# Shaping a helical minibinder against a Pseudomonas glutamyl-tRNA amidotransferase

Target, glutamyl-tRNA amidotransferase from Pseudomonas: MSLFEAVQTKRAELRKDATQVTGFKILTLLVGELETLTKGKEVEVAITDELVVGAIKKLIKSNTETIRLSGDNPRLATENATLQAFLPAEMSEDQLREALSASGATSMKDAMKYLGEHFAGRYDKGKASAIAKALLQ

Starting minibinder, 64 residues: MLTIKELEDIEEALFDMMVGNARGIDEIGNGTPKSDMLYASYHALRALHKKVRKEIVKRYKEQQ

Structure prediction before any mutation:
Amino acid sequence: MSLFEAVQTKRAELRKDATQVTGFKILTLLVGELETLTKGKEVEVAITDELVVGAIKKLIKSNTETIRLSGDNPRLATENATLQAFLPAEMSEDQLREALSASGATSMKDAMKYLGEHFAGRYDKGKASAIAKALLQ
Amino acid sequence: MLTIKELEDIEEALFDMMVGNARGIDEIGNGTPKSDMLYASYHALRALHKKVRKEIVKRYKEQQ
């Protein structure tokens, strides 16, 4: 099942529950965003997992910045919780260590490049940098 | 010049209008003149919504 299919399945579930109107609305908007990126074009564009992840992260980032600056905002917090459920799980310290060891990287620059290329958005850069530094000693 | 509260009210109104258009497209389906109108309206609202969200962030940063 693609990530877009998972979003649509959850959206249909939330549509049935009047207490979940905010979740339904943000997933409806996410579907609209993805459809504007891919439909109505002269050339067909597929909705890939990468497009879905990118769209979700943009929405979360915008909401998070607004919450940080303005204070508590229940609508935006609920939107982020709903959206976050579709993102890949963040890597643990052990998973980061395993990935960096498997990369064969011999410099900090190559280690961080490898993580950015293969695991973008799945790790805290500060933690990853510390682990890479320890491994390269 | 609009206040931060007025901008936030406008943002919420635009958000709800965008959701309404997206839901309408879902209910009607693609490939009709009506669905094309809803896509065009959605695009216009999205552009305006982005501008309003950007201004809200700017105004909060100016208060910092």

The site was mostly helical. The binder's first helix lay across target Phe24, Lys25, Thr28 and Leu29, with target Arg75 at one end and Arg11 and Arg15 at the other. Its second helix ran from target Thr36 and Glu33 to Leu69 and Ser70.

All structures and binding effects here were computed, and none was tested experimentally. Each step made two mutations in the current lead, the best binder so far, and was compared with it.

## The first helix and the Leu69 patch

Step 1 changed arginine 23 to glutamine and tyrosine 42 to serine. The arginine lay against target Phe24, near the similarly charged Arg15, while the tyrosine touched target Gly32 and hydrogen-bonded to Glu33 and the Leu29 backbone. Predicted affinity held about steady, so the start remained the lead. Binder Gln23 kept the Phe24 contact, but Ser42 had no lasting partner. Reduced repulsion may have offset that loss.

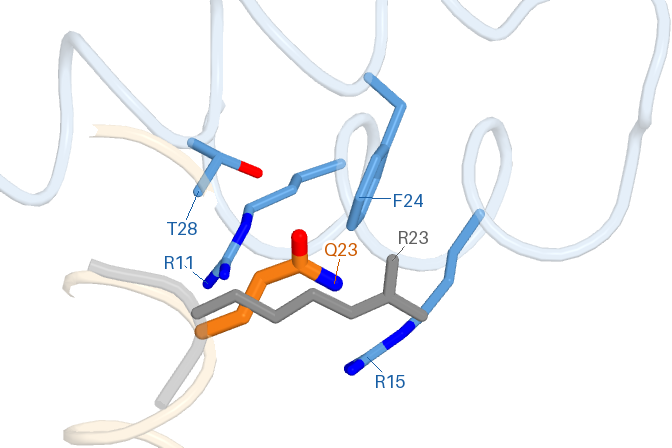
Arginine 23 (gray) to glutamine (orange), with target Arg11, Arg15, Phe24 and Thr28 in blue. Only one of the repeated predictions is pictured each time, with dashes for its possible hydrogen bonds; some don't hold up in repeat predictions, and the text doesn't count them.

Step 2 took the same arginine 23 to histidine, and lysine 61, which rested on target Leu69, to threonine. There was no real change in predicted affinity, and neither was kept. Binder His23 hydrogen-bonded to target Arg11 and Arg15, while Thr61 only grazed the leucine, so a gain and a loss possibly cancelled.

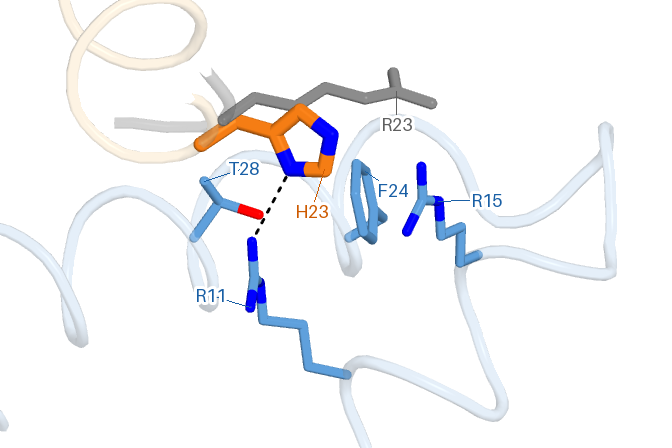
Arginine 23 to histidine, beside target Arg11, Arg15 and Phe24.

Step 3 changed glutamate 11, salt-bridged to target Arg75, to tryptophan, and tyrosine 60, which covered target Leu69 and Ser70, to glutamine. Predicted affinity decreased, and the pair was dropped. The binder could not be placed reliably, so contacts offered no explanation.

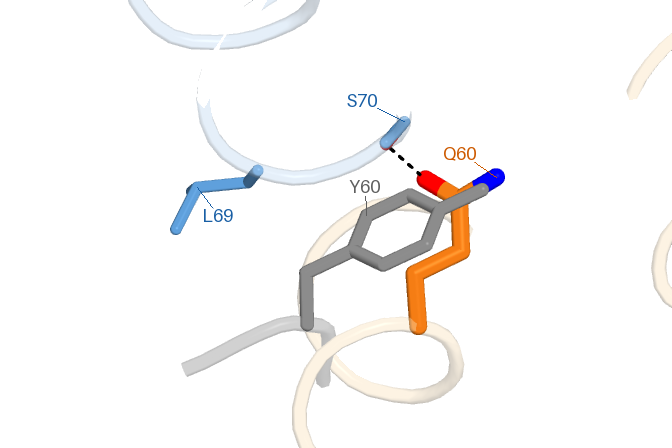
Tyrosine 60 to glutamine, with target Leu69 and Ser70.

Step 4 mutated glutamate 11 to lysine and lysine 61 to glutamine, altering the partners of target Arg75 and Leu69. Predicted affinity fell, leaving the lead in place. The binding geometry was again uncertain, so repulsion between the new lysine and target Arg75 was only a guess.

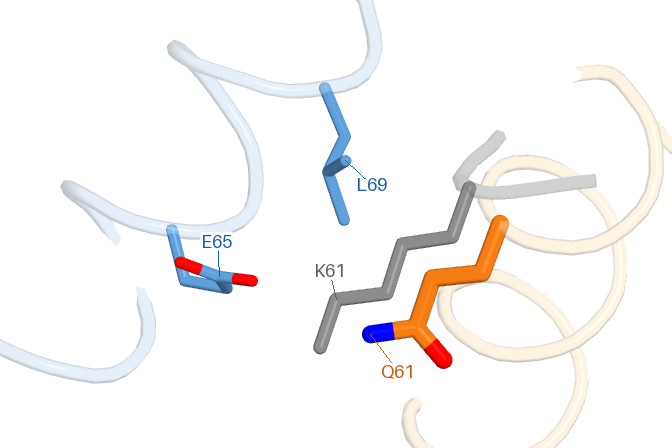
Lysine 61 to glutamine, near target Glu65 and Leu69.

Step 5 changed alanine 22, which only brushed target Thr28 and Gly32, to leucine, and arginine 23, beside target Phe24 and Arg15, to asparagine. Predicted affinity increased greatly, and this became the current lead. Binder Leu22 settled against target Thr28, Leu29 and Gly32, while binder Asn23 kept target Phe24 and hydrogen-bonded to Arg11. Binder Met18 slipped away from target Leu29.

Glycine leaves room on a helix surface that leucine can fill, and a neutral amide suits a basic patch. Either or both could have helped, although removing the charge at binder position 23 had brought no net gain in earlier pairings.

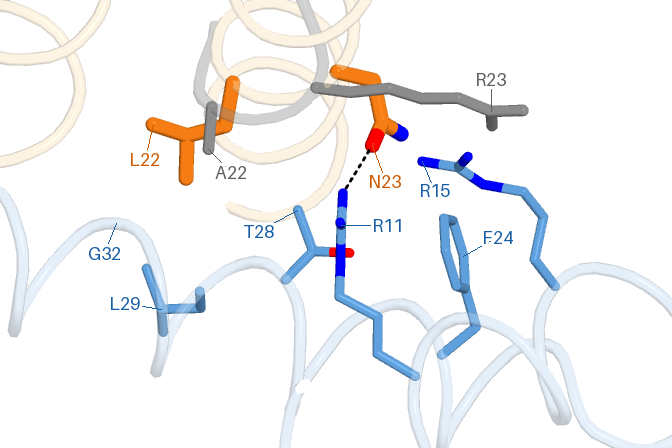
Alanine 22 to leucine and arginine 23 to asparagine, facing target Arg11, Phe24, Thr28, Leu29 and Gly32.

## The charged contacts and the Leu29 surface

Step 6 changed glutamate 11 to glutamine and glutamate 12 to leucine. The former paired with target Arg75, which the latter scarcely reached. Predicted affinity stayed level, and the lead stood. Binder Gln11 disengaged while Leu12 leaned on the arginine, perhaps replacing a salt bridge with nonpolar contact. Binder Glu27 and Arg53 also gained salt bridges, to target Arg15 and Glu65 respectively.

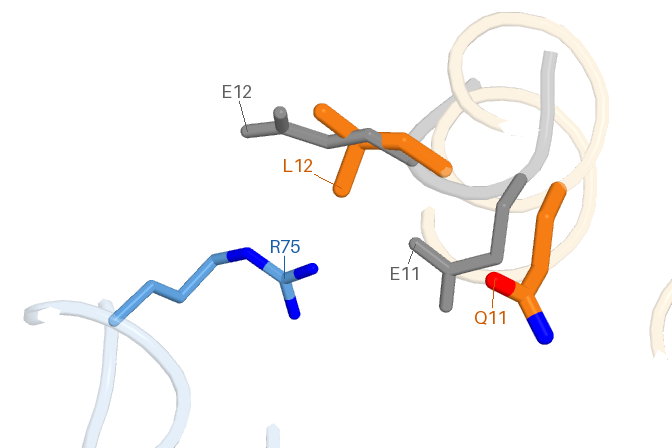
Glutamate 11 to glutamine and glutamate 12 to leucine, around target Arg75.

Step 7 took glutamate 12, at the fringe of target Arg75, to aspartate, and arginine 46, salt-bridged to target Glu33, to valine. A large decrease in predicted affinity ruled the pair out. Binder Asp12 formed a salt bridge with target Arg75, but the valine hardly reached Glu33. The lost bridge was a possible cause, though the aspartate could also have been responsible.

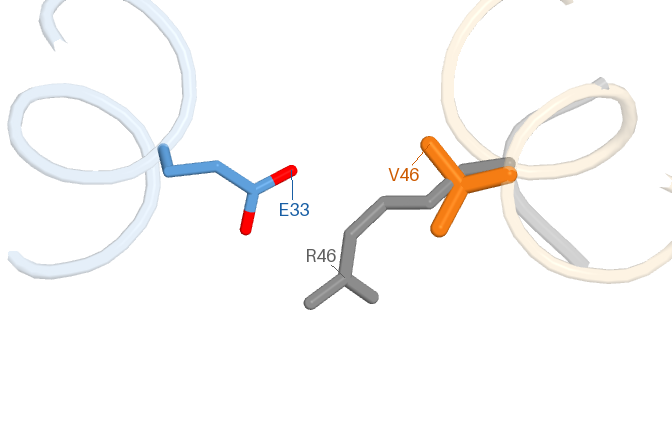
Arginine 46 to valine, opposite target Glu33.

Step 8 changed methionine 18, now just skimming target Leu29, to leucine, and returned leucine 22, on target Thr28, Leu29 and Gly32, to alanine. Predicted affinity was essentially unchanged, so the lead kept Leu22. Binder Leu18 met target Leu29, while the alanine held only Thr28. Covering Leu29 from another position may have compensated, or the leucine at 22 may have mattered less than its contacts suggested.

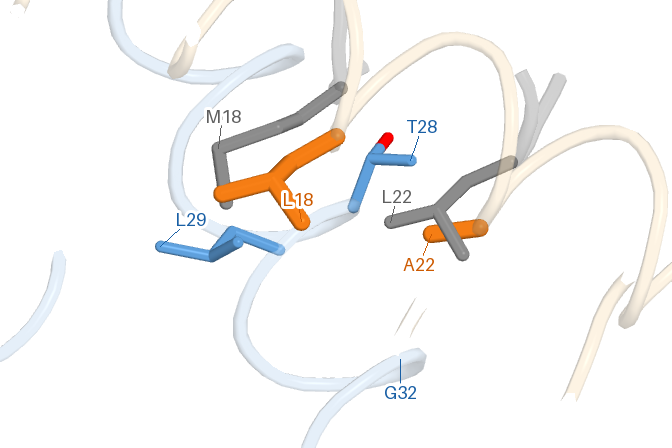
Methionine 18 to leucine and leucine 22 to alanine, over target Thr28, Leu29 and Gly32.

Step 9 changed aspartate 16 to asparagine and aspartate 26 to glutamate. They had formed salt bridges with target Lys25 and Arg11, respectively. Predicted affinity increased, and both mutations were carried forward. Binder Asn16 held the lysine through a hydrogen bond, and binder Glu26 bridged both target Arg11 and Arg15. Glutamate's extra methylene plausibly placed its charge better between the arginines, though its effect was not isolated.

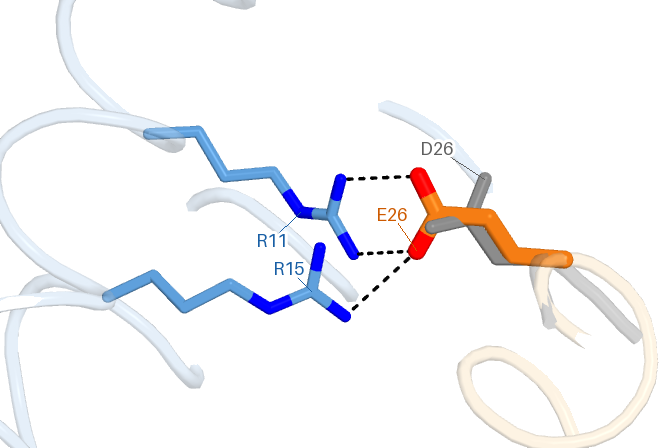
Aspartate 26 to glutamate, with target Arg11 and Arg15.

Step 10 mutated phenylalanine 15, nestled among target Lys25, Ile26, Leu29 and Arg75, to tyrosine, and arginine 53, hydrogen-bonded to target Ser62 and Asn63, to leucine. Predicted affinity hardly moved, and neither was adopted. Binder Tyr15 added a hydrogen bond to target Glu79, whereas the leucine found no stable contact, suggesting an even trade.

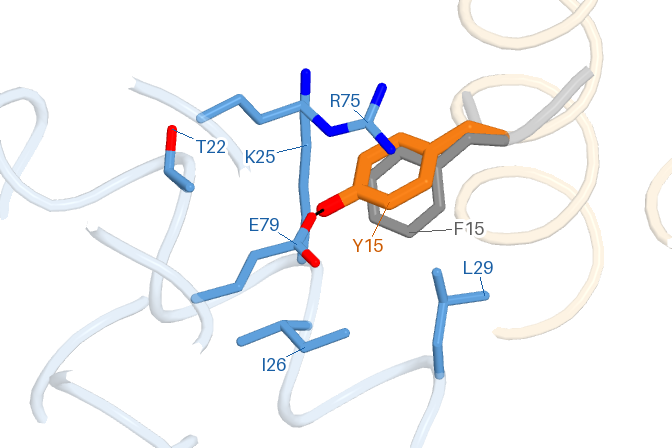
Phenylalanine 15 to tyrosine, among target Lys25, Ile26, Leu29, Arg75 and Glu79.

Step 11 returned glutamate 26, between target Arg11 and Arg15, to aspartate, and changed arginine 46, paired with target Glu33 but near Lys58, to methionine. Predicted affinity decreased, so the lead was retained. Binder Asp26 still bridged both arginines, while Met46 made only marginal contact with target Glu33. Poorer geometry from the shorter acid or the missing Glu33 bridge could have been the cost.

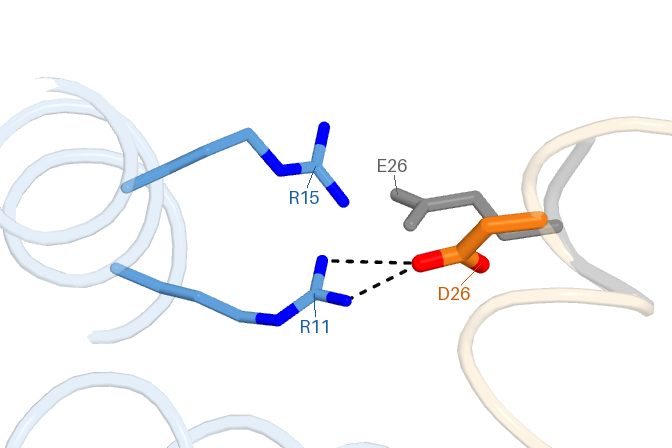
Glutamate 26 to aspartate, with target Arg11 and Arg15.

## The second helix and the middle of the site

Step 12 changed tyrosine 39, lying against target Lys39, to glutamate, and arginine 46, the partner of target Glu33, to asparagine. With predicted affinity about the same, the lead stayed. Binder Glu39 formed a salt bridge with the target lysine, while the asparagine nearly lost touch with Glu33. One ion pair may have stood in for another.

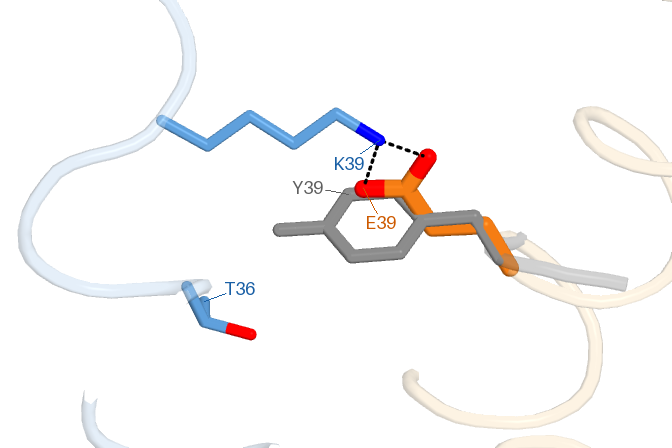
Binder tyrosine 39 to glutamate, beside target Lys39.

Step 13 took valine 19, on target Lys25 and Thr28, to isoleucine, and tyrosine 39, on target Lys39, to tryptophan. An increase in predicted affinity made this the current lead. Both kept their contacts, with the isoleucine extending to target Leu29 and the tryptophan to target Glu35. Target Leu29 also gained binder Arg46 as a neighbor and lost binder Phe15. The larger side chains probably buried more surface together.

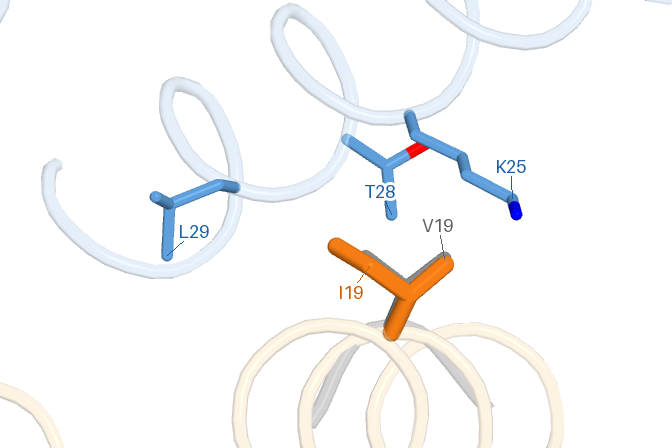
Valine 19 to isoleucine, against target Lys25, Thr28 and Leu29.

Step 14 changed tyrosine 42 to leucine and tyrosine 60 to phenylalanine. The first touched target Leu29 and hydrogen-bonded to Glu33, and the second covered target Leu69 and Ser70. Predicted affinity went down, and both were discarded. Binder Phe60 kept its partners, but Leu42 disengaged, and binder Trp39, His43 and Arg46 also lost contacts. That suggested a loosened center, although serine at 42 had been tolerated in step 1, in a different background.

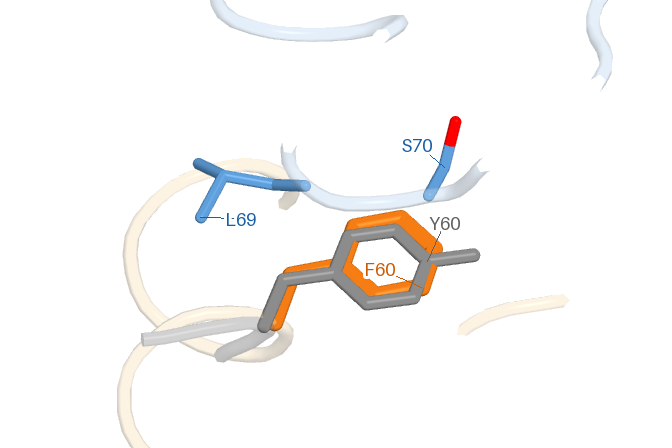
Tyrosine 60 to phenylalanine, with target Leu69 and Ser70.

Step 15 mutated leucine 22, then on target Thr28 and Gly32, to tyrosine, and tyrosine 60, on target Leu69 and Ser70, to threonine. The pair decreased predicted affinity and was set aside. Binder Tyr22 added target Val31 and a hydrogen bond to Glu35, and binder Thr60 hydrogen-bonded to target Ser70. However, binder Trp39 lost target Lys39 and binder Tyr42 lost target Leu29, so the new ring may have displaced its neighbors.

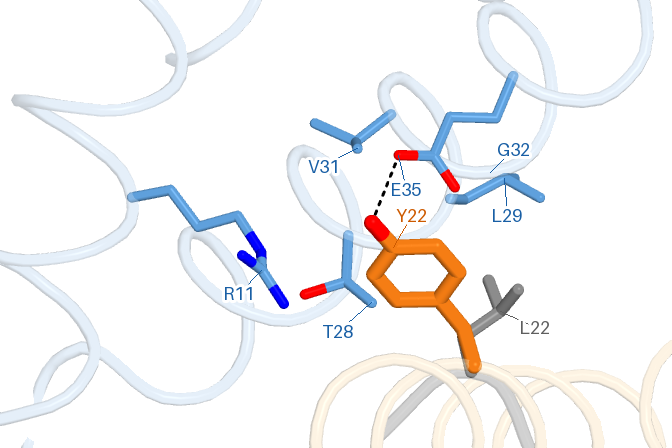
Leucine 22 to tyrosine, near target Thr28, Val31, Gly32 and Glu35.

Step 16 changed histidine 43, on target Thr36, to lysine, and arginine 46, which touched target Leu29 and bridged Glu33, to valine. Predicted affinity remained comparable, and the lead was unchanged. Binder Lys43 had no consistent partner and Val46 only grazed target Glu33, while binder Trp39 picked up target Thr36. The Glu33 bridge thus seemed dispensable here, so the large decrease in step 7 may have depended on binder Asp12 or the earlier background.

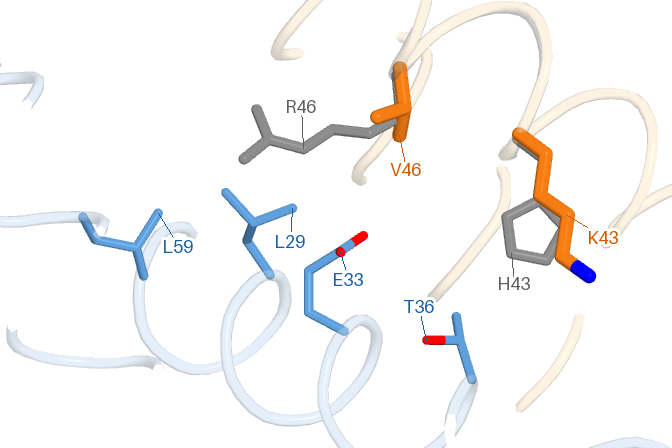
Histidine 43 to lysine and arginine 46 to valine, facing target Leu29, Glu33 and Thr36.

## The interface as a whole

The best design came from step 13: MLTIKELEDIEEALFNMMIGNLNGIEEIGNGTPKSDMLWASYHALRALHKKVRKEIVKRYKEQQ

Its new residues were Asn16, Ile19, Leu22, Asn23, Glu26 and Trp39. Its predicted affinity was far above the start's, and its interface was modeled with confidence.

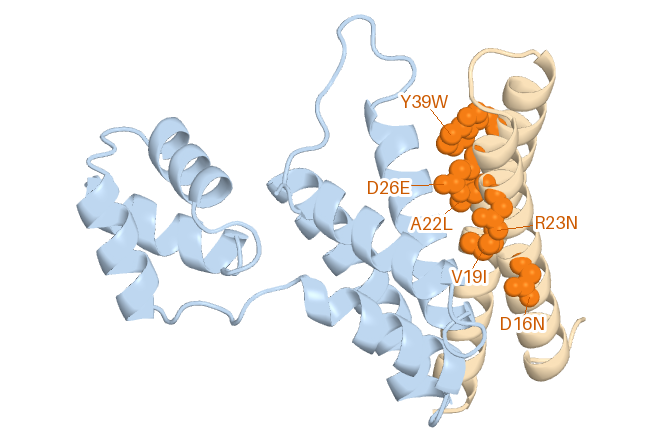
The final complex, with the target pale blue, the binder pale orange and side chains that differ from the start as orange spheres.

The predictions favored aliphatic side chains at binder positions 19 and 22 over target Thr28, Leu29 and Gly32, and a large aromatic at binder 39 against target Glu35 and Lys39. Near target Arg11 and Arg15, they favored a neutral asparagine at binder 23 and a glutamate at 26, with an amide at binder 16 serving target Lys25. These preferences all came from paired mutations.

They also favored keeping binder Tyr60 on target Leu69, since every pair that replaced it lowered predicted affinity. Binder Tyr42 and Arg46 were reasonable partners for target Glu33, though each was replaceable in some setting. With the same caution about pairs, the predictions argued against tryptophan or lysine at binder 11, tyrosine at 22, and aspartate at 12 combined with valine at 46.